User: The target is mycothiol acetyltransferase from Actinomycetes.

Target sequence: MTGRPERSRPPERPEQSGISVIRRPGRDLSDRDGLAVLLTAYPLQTQAEKGEAVADAGGLPERYRAEILDPGTAFATDVVLLALRGDAPVGCLVVTAPVDGRSEIKRLWTDPALRGLGIASSLVGAALAHAAESGLSTVRLSVWNWRTGAIALYERLGFTVTDPWDERDRLVYLQSTVSPAGRGPEQE

Starting binder: DEELRELLEKYSGAEFSEEQFRIFKAVYELFREKYEKNGGEFTFEEFFRTNQRAILGSLGIDDAQ

Backbone model:
């Protein structure tokens, strides 16, 4: 372990072997997690894709601002997954506290410059593993219908399209059956 | 904010698109508000140093471009 890290190396390249995913109970989050950038980038990108780009943080809905300002309170009962490249957070998602054996994935965001490295699939796979370890029966999510790459990723990871559970337009709703789908009831 | 953009570009050594700067400014202003409400100290240098890799990575800055 030298004091000279490889910071002077060429621009980044796919670092699939250098990507790790960690779980943080929401209540343990702090400003040093770097999560605020990811939680800000997600709604800003979403608004821009909708043609409703916002000029500053004042234009973000209050729920996003609350999550950015104090994720430990906003996600106190949730688990946040962070994808790290070295020490740098490059992706995240939130797994909500279960209600009736069911959790939701929200706030999935990955660094667009790192597409193709499997970061999103690693995050979702870790969410499913967390759900299985926690005894959940179902993990579900919604995604904008124009995000066809994300929909394909979710389907590849075992999610299936379902009927909507709310009245929001332009969303595709998906779920995965976790423990009952598998050999889990009889065996690990 | 032109002053904030100049600081960001000087400390990072990079240029930022309007979208990239908008994301950075949003994070900066939210953190400043948080620390000021809690009576904490807030400096651009410490904020940037602590968060720069997350900011640059999340904004998709590619120094090969």
């Amino acid at each position: 372990m030298t004091g000279r890290p490889e910071r002077s190396r060429p621009p980044e390249r796919p670092e699939q072997s250098g990507i790790s995913v960690i779980r943080r109970p929401g209540r343990d989050l702090s400003d040093r997690d770097g999560l605020a950038v990811l939680l800000t980038a997600y709604p800003l990108q979403t608004q821009a894709e909708k043609g409703e780009a916002v000029a500053d943080a004042g234009g973000l809905p209050e729920r996003y601002r609350a999550e950015i300002l104090d994720p430990g309170t906003a996600f106190a009962t949730d688990v946040v997954l962070l994808a790290l490249r070295g020490d740098a957070p490059v992706g995240c998602l939130v797994v909500t506290a279960p209600v009736d054996g069911r959790s939701e994935i929200k706030r999935l965001w990955t660094d667009p410059a790192l597409r193709g490295l499997g970061i999103a699939s690693s995050l979702v796979g870790a969410a499913l593993a967390h759900a299985a370890e926690s005894g959940l029966s179902t993990v579900r999510l919604s995604v904008w219908n124009w995000r066809t790459g994300a929909i394909a990723l979710y389907e590849r990871l075992g999610f299936t399209v379902t009927d909507p559970w709310d009245e929001r337009d332009r969303l595709v709703y998906l779920q995965s059956t976790v423990s009952p789908a598998g050999r889990g009831p009889e065996q690990e | 904010d032109e002053e904030l953009r100049e600081l960001l570009e000087k400390y990072s050594g990079a240029e930022f698109s309007e979208e990239q700067f908008r994301i950075f400014k949003a994070v900066y202003e939210l953190f400043r508000e948080k620390y000021e409400k809690n009576g904490g100290e807030f400096t651009f240098e410490e904020f940037f140093r602590t968060n720069q890799r997350a900011i640059l990575g999340s904004l998709g800055i590619d120094d090969a471009q």

All structures and binding effects here are computed predictions, not experimental measurements.

What happens when binder alanine 64 is changed to leucine?

Advisor: The prediction is essentially unchanged, so the start remains the working design. Ala64, in helix 3, has no steady contact with the target, and the leucine variant cannot be placed reliably.

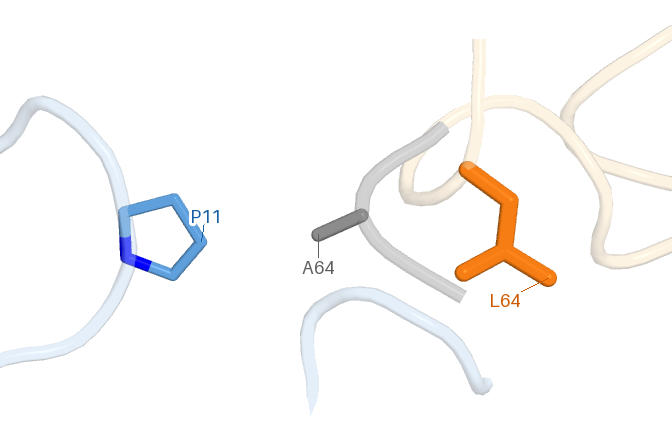
Alanine 64 to leucine with target Pro11, showing the old side chain in gray, the new in orange and the target in blue. The close-ups each come from a single predicted structure, whose polar contacts are dashed; some don't hold up in repeat predictions, and the text doesn't count them.

User: What about binder glutamate 29 to alanine?

Advisor: It comes out level in the prediction and is not kept. Glu29, in helix 2, only grazes target Asp56. The variant's pose is too uncertain to interpret.

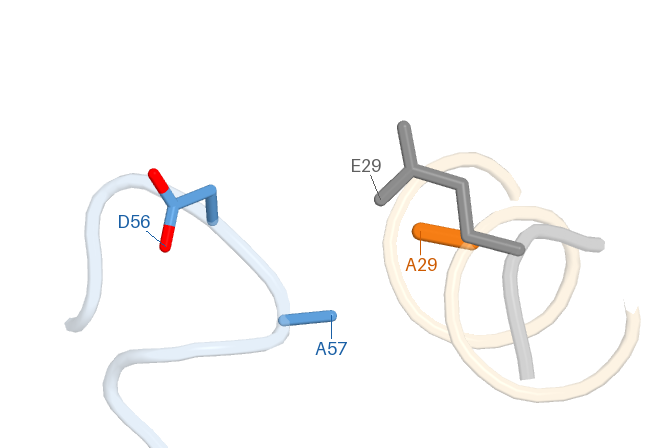
Glutamate 29 to alanine, with target Asp56 and Ala57.

User: And alanine 26 to isoleucine?

Advisor: This mutation is computed to be favorable and enters the working design. From helix 2, Ala26 touches only target Ala57, whereas isoleucine also reaches target Thr40, Leu44 and Asp56. Binder Ile23 gains contact with target Thr40 too. The larger hydrophobic side chain probably fills space that alanine leaves empty.

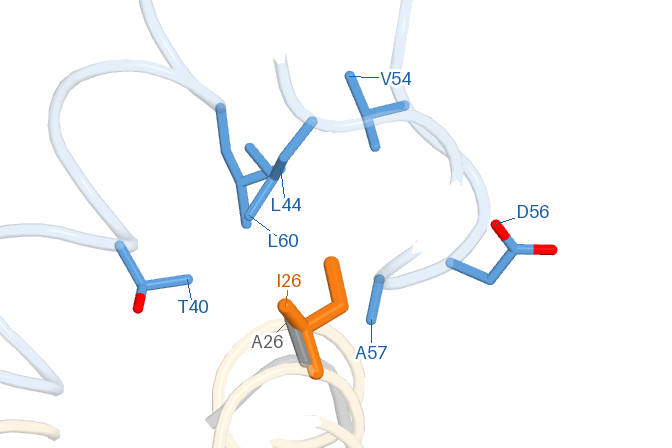
Alanine 26 to isoleucine, with target Thr40, Leu44, Asp56 and Ala57.

User: The next step combines isoleucine 23 to alanine, phenylalanine 31 to histidine and serine 58 to asparagine. How does it fare?

Advisor: The modelled interface deteriorates, and the set is dropped. In helix 2, Ile23 lies against target Thr40, Ala41 and Leu44, while alanine only brushes Leu44. Phe31 rests on target Asp31 and Ala36, while histidine just reaches Ala36. In helix 3, position 58 trades target Val37 for a faint touch on Asp111, and the binder shifts. Lost hydrophobic packing is a likely cause, though no mutation is isolated.

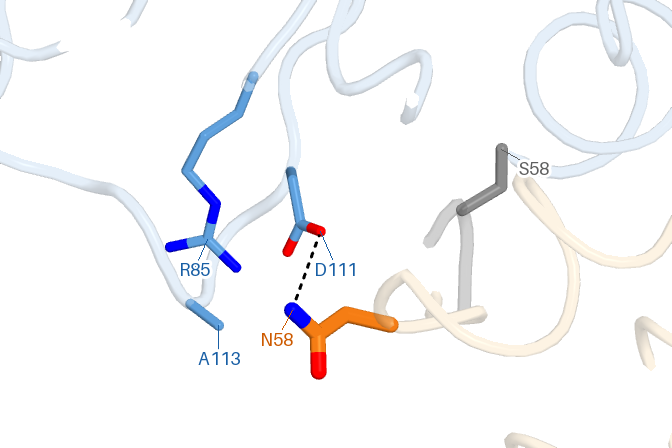
Serine 58 to asparagine, with target Arg85, Asp111 and Ala113 and the old binder laid onto the new pose.

User: How about isoleucine 26 to leucine with aspartate 62 to serine?

Advisor: The calculation has no clear preference, so the working design stands. Leucine keeps target Leu44, Asp56 and Ala57 but misses Thr40, suggesting that a similar hydrophobic residue can serve here. Ser62, in helix 3, gives up a salt bridge to target Arg85, while binder Lys34 gains one to target Asp31.

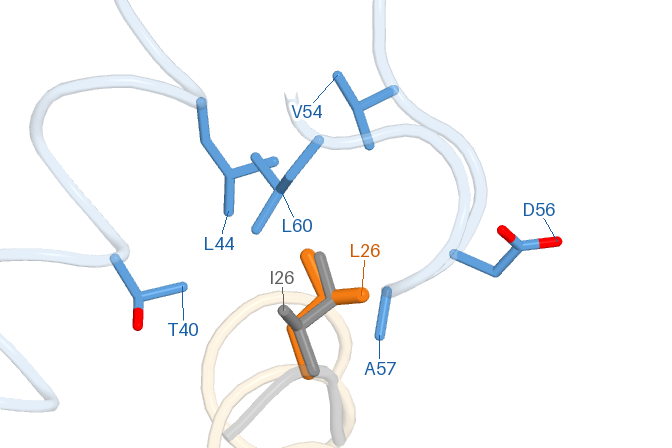
Isoleucine 26 to leucine, with target Thr40, Leu44, Asp56 and Ala57.

User: What of threonine 50 to tyrosine with asparagine 51 to methionine?

Advisor: Predicted binding stays about the same, and neither is kept. Both helix 3 positions go from glancing contact to packing, Tyr50 against target Arg32 and Met51 against target Asp31. The added contact brings no evident advantage.

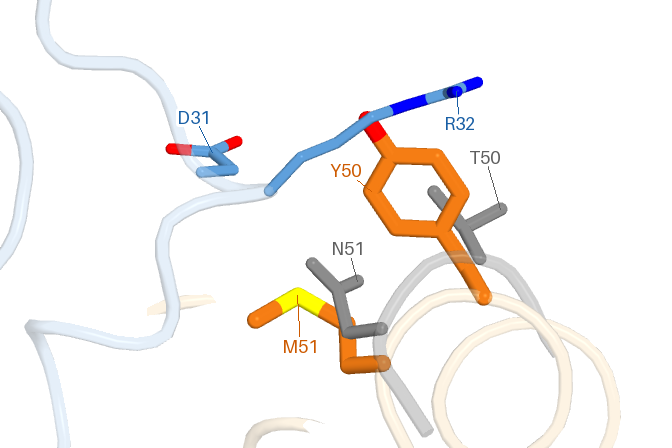
Threonine 50 to tyrosine and asparagine 51 to methionine, with target Asp31 and Arg32.

User: What does alanine 64 to leucine do in the current working design?

Advisor: It is again computed to be neutral and is left out. Neither side chain holds a steady target contact from this end of helix 3.

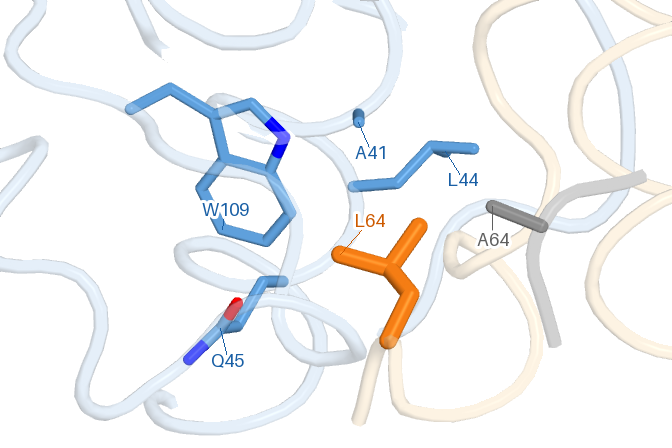
Alanine 64 to leucine, with target Ala41, Leu44, Gln45 and Trp109 and the old binder laid onto the new pose.

User: And valine 27 to isoleucine with serine 58 to alanine?

Advisor: The pair comes out ahead in the prediction, and both are carried forward. Ile27, in helix 2, keeps target Val37 and Thr40 but leaves Ala36. Ser58 rests on target Val37, whereas alanine lightly touches Val37, Ala41 and Trp109. The binder shifts, bringing its Ile26 onto target Val54 and its Phe31 onto target Val37 while shedding some other contacts. A better overall fit may explain the gain, which belongs to the pair.

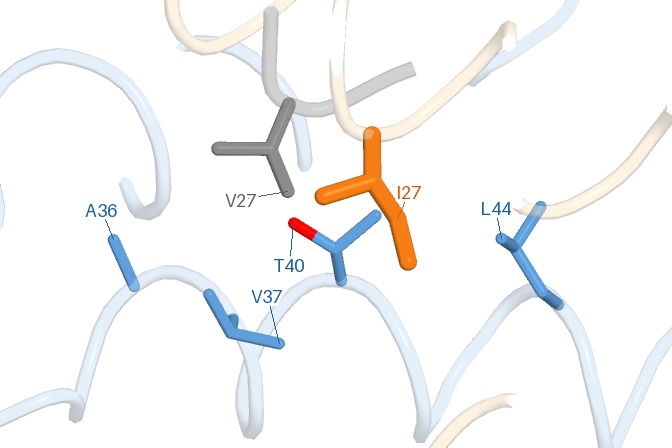
Valine 27 to isoleucine, with target Ala36, Val37, Thr40 and Leu44.

User: What follows from lysine 34 to arginine with asparagine 38 to glycine?

Advisor: The prediction hardly moves, so neither is adopted. In helix 2, arginine preserves the salt bridge to target Asp31, and the hydrogen bond to the target backbone moves from Leu69 to Ile68. Gly38 loses only a marginal contact with target Asp31. Either positive residue seems acceptable at 34.

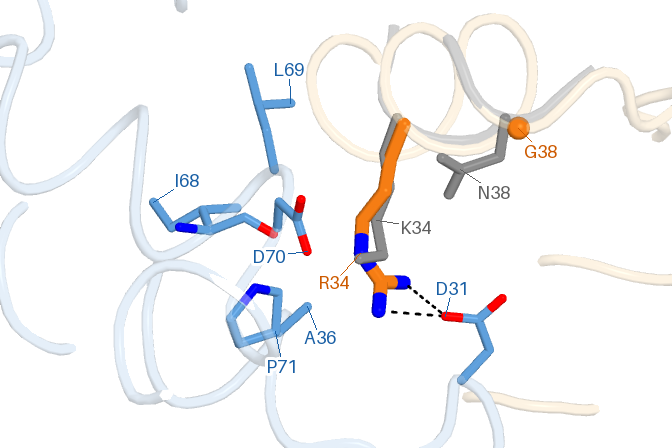
Lysine 34 to arginine and asparagine 38 to glycine, with target Asp31, Ile68 and Leu69.

User: How does isoleucine 26 to lysine with aspartate 62 to phenylalanine fare?

Advisor: It is strongly disfavored by the calculation and discarded. Ile26 sits among target Leu44, Val54, Asp56 and Ala57, while Asp62 merely skims target Ala113. The variant has no dependable pose. Burying a charge at 26 could be costly, but Phe62 may contribute.

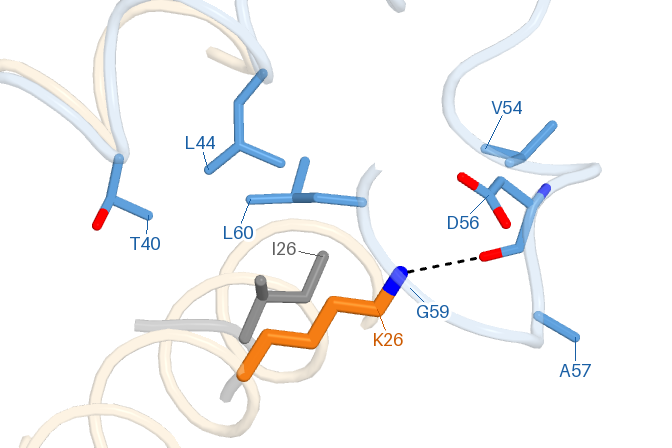
Isoleucine 26 to lysine, with target Leu44, Val54, Asp56 and Ala57.

User: What about glycine 40 to lysine, threonine 50 to tyrosine and aspartate 62 to glutamine?

Advisor: This variant is expected to be a stronger binder and becomes the working design. The binder's loop residue Gly40 has no steady partner, but lysine forms a salt bridge with target Asp31. Tyr50 keeps threonine's packing against target Arg32 and adds a hydrogen bond to it. Gln62 loses the light touch on target Ala113. The new charge pair plausibly helps, although this step cannot separate the mutations.

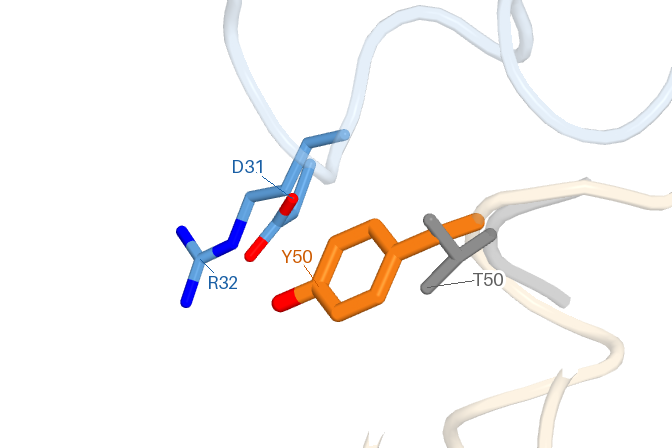
Threonine 50 to tyrosine, with target Asp31 and Arg32.

User: And isoleucine 27 to alanine, asparagine 38 to tyrosine and asparagine 51 to leucine?

Advisor: They come out far behind in the prediction and are dropped. Beforehand, Ile27 contacts target Val37 and Thr40, Asn51 contacts the same valine, and Asn38 has no steady partner. Shrinking Ile27 may leave a gap, but the variant gives no trustworthy pose to check.

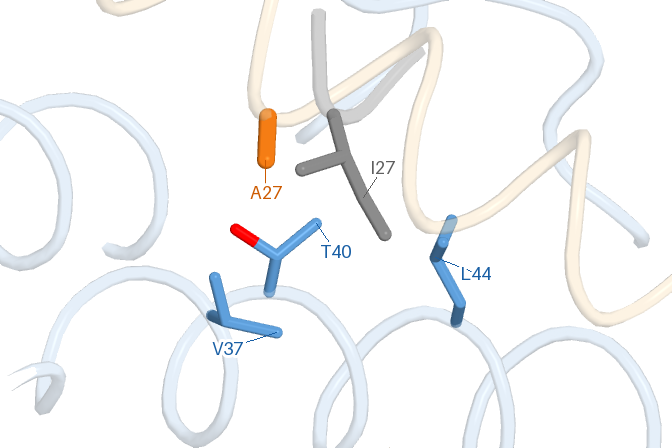
Isoleucine 27 to alanine, with target Val37, Thr40 and Leu44.

User: What do lysine 34 to threonine and arginine 53 to glutamate do?

Advisor: They are computed to be highly unfavorable, so the working design stays. Thr34 loses lysine's salt bridge to target Asp31 and its hydrogen bond to the backbone of target Leu69, only grazing Ile68 and Leu69. Position 53, in helix 3, contacts target Ala88 either way. Losing lysine's reach and charge is a likely cause, though the charge reversal at 53 may also matter.

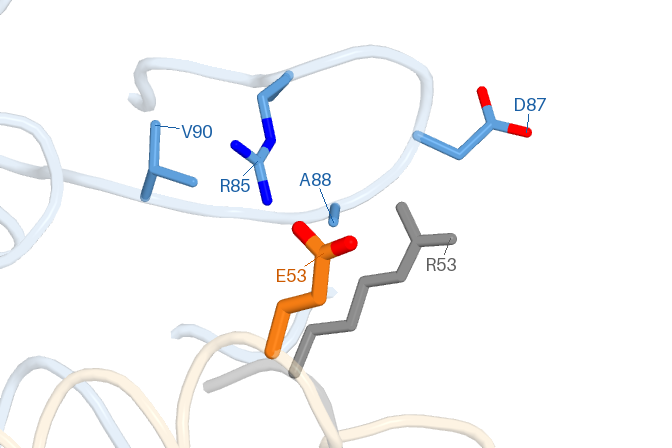
Arginine 53 to glutamate, with target Arg85, Asp87 and Ala88.

User: How about tyrosine 50 back to threonine, with glutamine 62 to alanine?

Advisor: The modelled interface improves, and both enter the working design. Thr50 still leans on target Arg32, without the hydrogen bond, and neither residue at 62 has a steady contact. Binder Leu30 gains target Thr40. These contacts do not clearly explain the gain, but tyrosine appears dispensable.

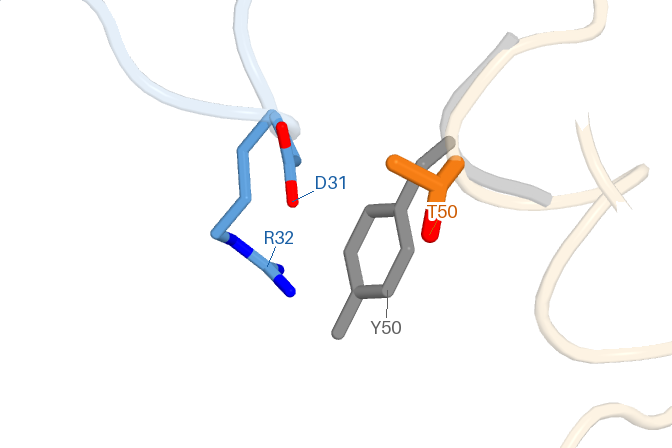
Tyrosine 50 to threonine, with target Asp31 and Arg32.

User: This step changes isoleucine 23, asparagine 51 and alanine 58 each to methionine. What is the result?

Advisor: It is expected to be a much weaker binder and is not kept. Each methionine makes more contact than its predecessor: Met23 with target Leu44, Met51 with target Gly34 and Val37, and Met58 with target Val37 and Ala41. However, binder Glu46 loses its salt bridge to target Arg32, and binder Ile55 and Ile61 lose packing. The bulk may disturb how helix 3 sits.

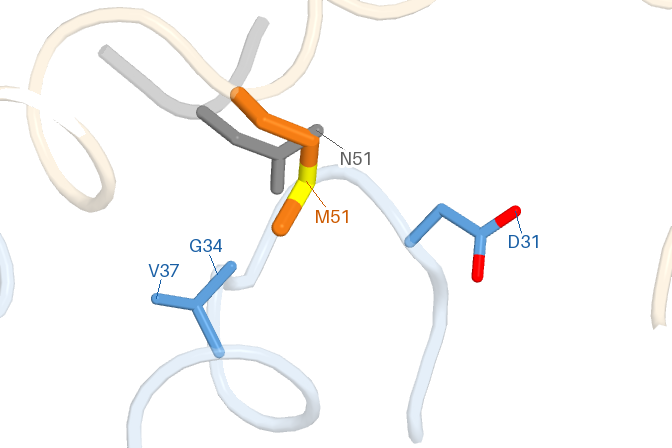
Asparagine 51 to methionine, with target Asp31, Gly34 and Val37.

User: And asparagine 38 to arginine with alanine 58 to methionine?

Advisor: The modelled interface deteriorates sharply, and both are dropped. Arg38 gains salt bridges to target Asp31 and Asp70, and Met58 presses against target Val37, Thr40, Ala41 and Leu44. Yet binder Leu30 loses target Thr40, and binder Ile61 loses target Ala41 and Gln45. Met58 is shared with the previous step, which suggests crowding there without proving it.

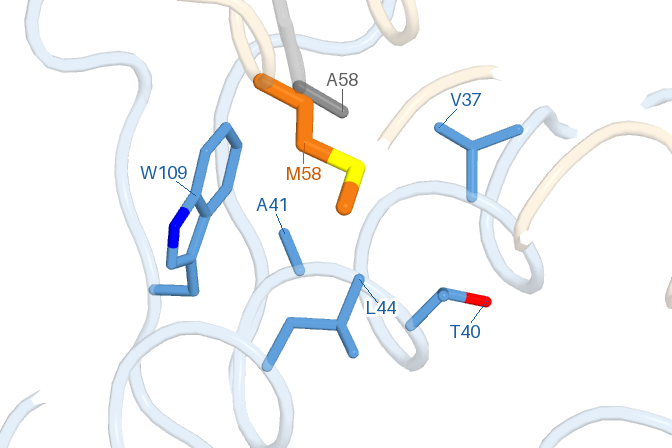
Alanine 58 to methionine, with target Val37, Thr40, Ala41 and Leu44.

User: What about arginine 22 to glutamate, leucine 30 to lysine and phenylalanine 31 to glycine?

Advisor: This set is heavily disfavored by the calculation and set aside. In the working design's helix 2, Arg22 hydrogen-bonds to the backbone of target Val54, Leu30 nestles against target Thr40, Ala57, Arg65 and Ile68, and Phe31 covers target Ala36 and Val37. The variant cannot be placed with confidence, but it probably loses much of this helix's hydrophobic face.

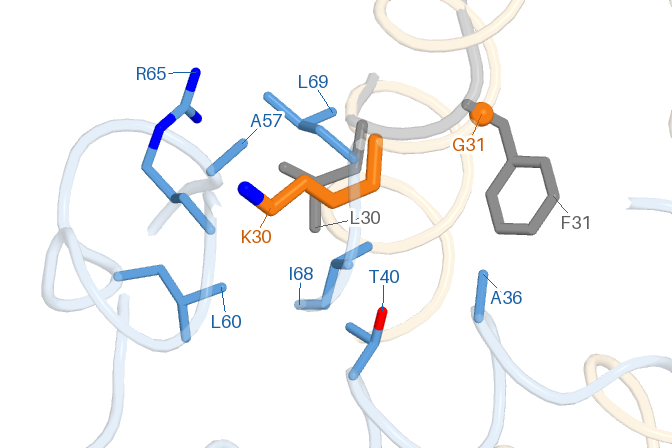
Leucine 30 to lysine and phenylalanine 31 to glycine, laid onto the earlier pose, with target Ala36, Thr40, Ala57 and Ile68.

User: And arginine 22 to proline, glutamate 29 to arginine and glutamate 46 to arginine?

Advisor: They come out behind in the prediction and are not adopted. Pro22 loses the hydrogen bond to target Val54 and may strain helix 2. Arg46, in helix 3, loses the salt bridge to target Arg32, while position 29 just brushes target Ala57 either way. Binder Ile27 and Leu30 also lose some packing, so the cost may be shared.

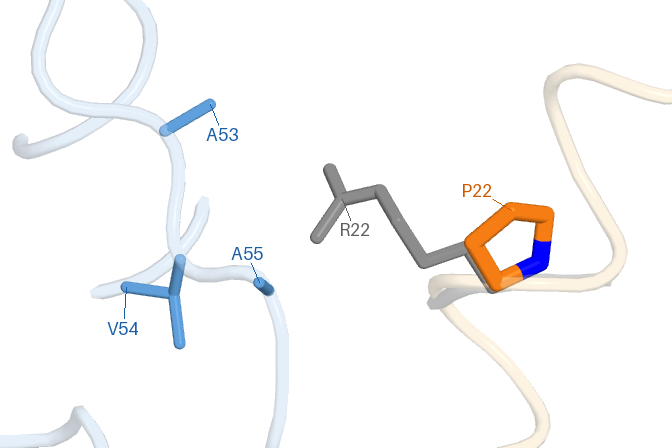
Arginine 22 to proline, with target Ala53, Val54 and Ala55.

User: Which design is best overall, and what does this target want from a binder?

Advisor: The last working design comes out far ahead of the start in the prediction, with a confidently modelled interface. It carries alanine 26 to isoleucine, valine 27 to isoleucine, glycine 40 to lysine, serine 58 to alanine and aspartate 62 to alanine.

Final sequence: DEELRELLEKYSGAEFSEEQFRIFKIIYELFREKYEKNGKEFTFEEFFRTNQRAILGALGIADAQ

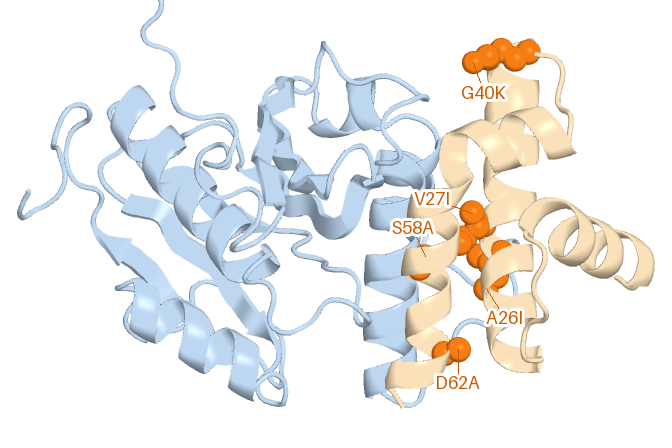
The whole final complex, with the target pale blue, the binder pale orange and side chains that differ from the start as orange spheres.

The predictions favor a hydrophobic face on binder helix 2, where Ile26, Ile27, Leu30 and Phe31 cover the target surface around Val37, Thr40, Leu44, Ala57 and Ile68. The clearest evidence is at 26, where isoleucine alone improves on alanine.

Around that face, they favor complementary charges: binder Lys34 and Lys40 with target Asp31, binder Glu33 with target Arg65, and binder Glu46 with target Arg32. Binder Arg22 and Lys34 also hydrogen-bond to the target backbone. On helix 3, they favor a small residue at 58, with Asn51, Ala54 and Ile55 against target Val37, and Ile61 against target Ala41 and Gln45.

The disfavored variants, all with combined mutations, suggest avoiding charged or much smaller residues on the hydrophobic face, a short neutral residue at 34, methionine at 58, and loss of the polar contacts at 22 and 46.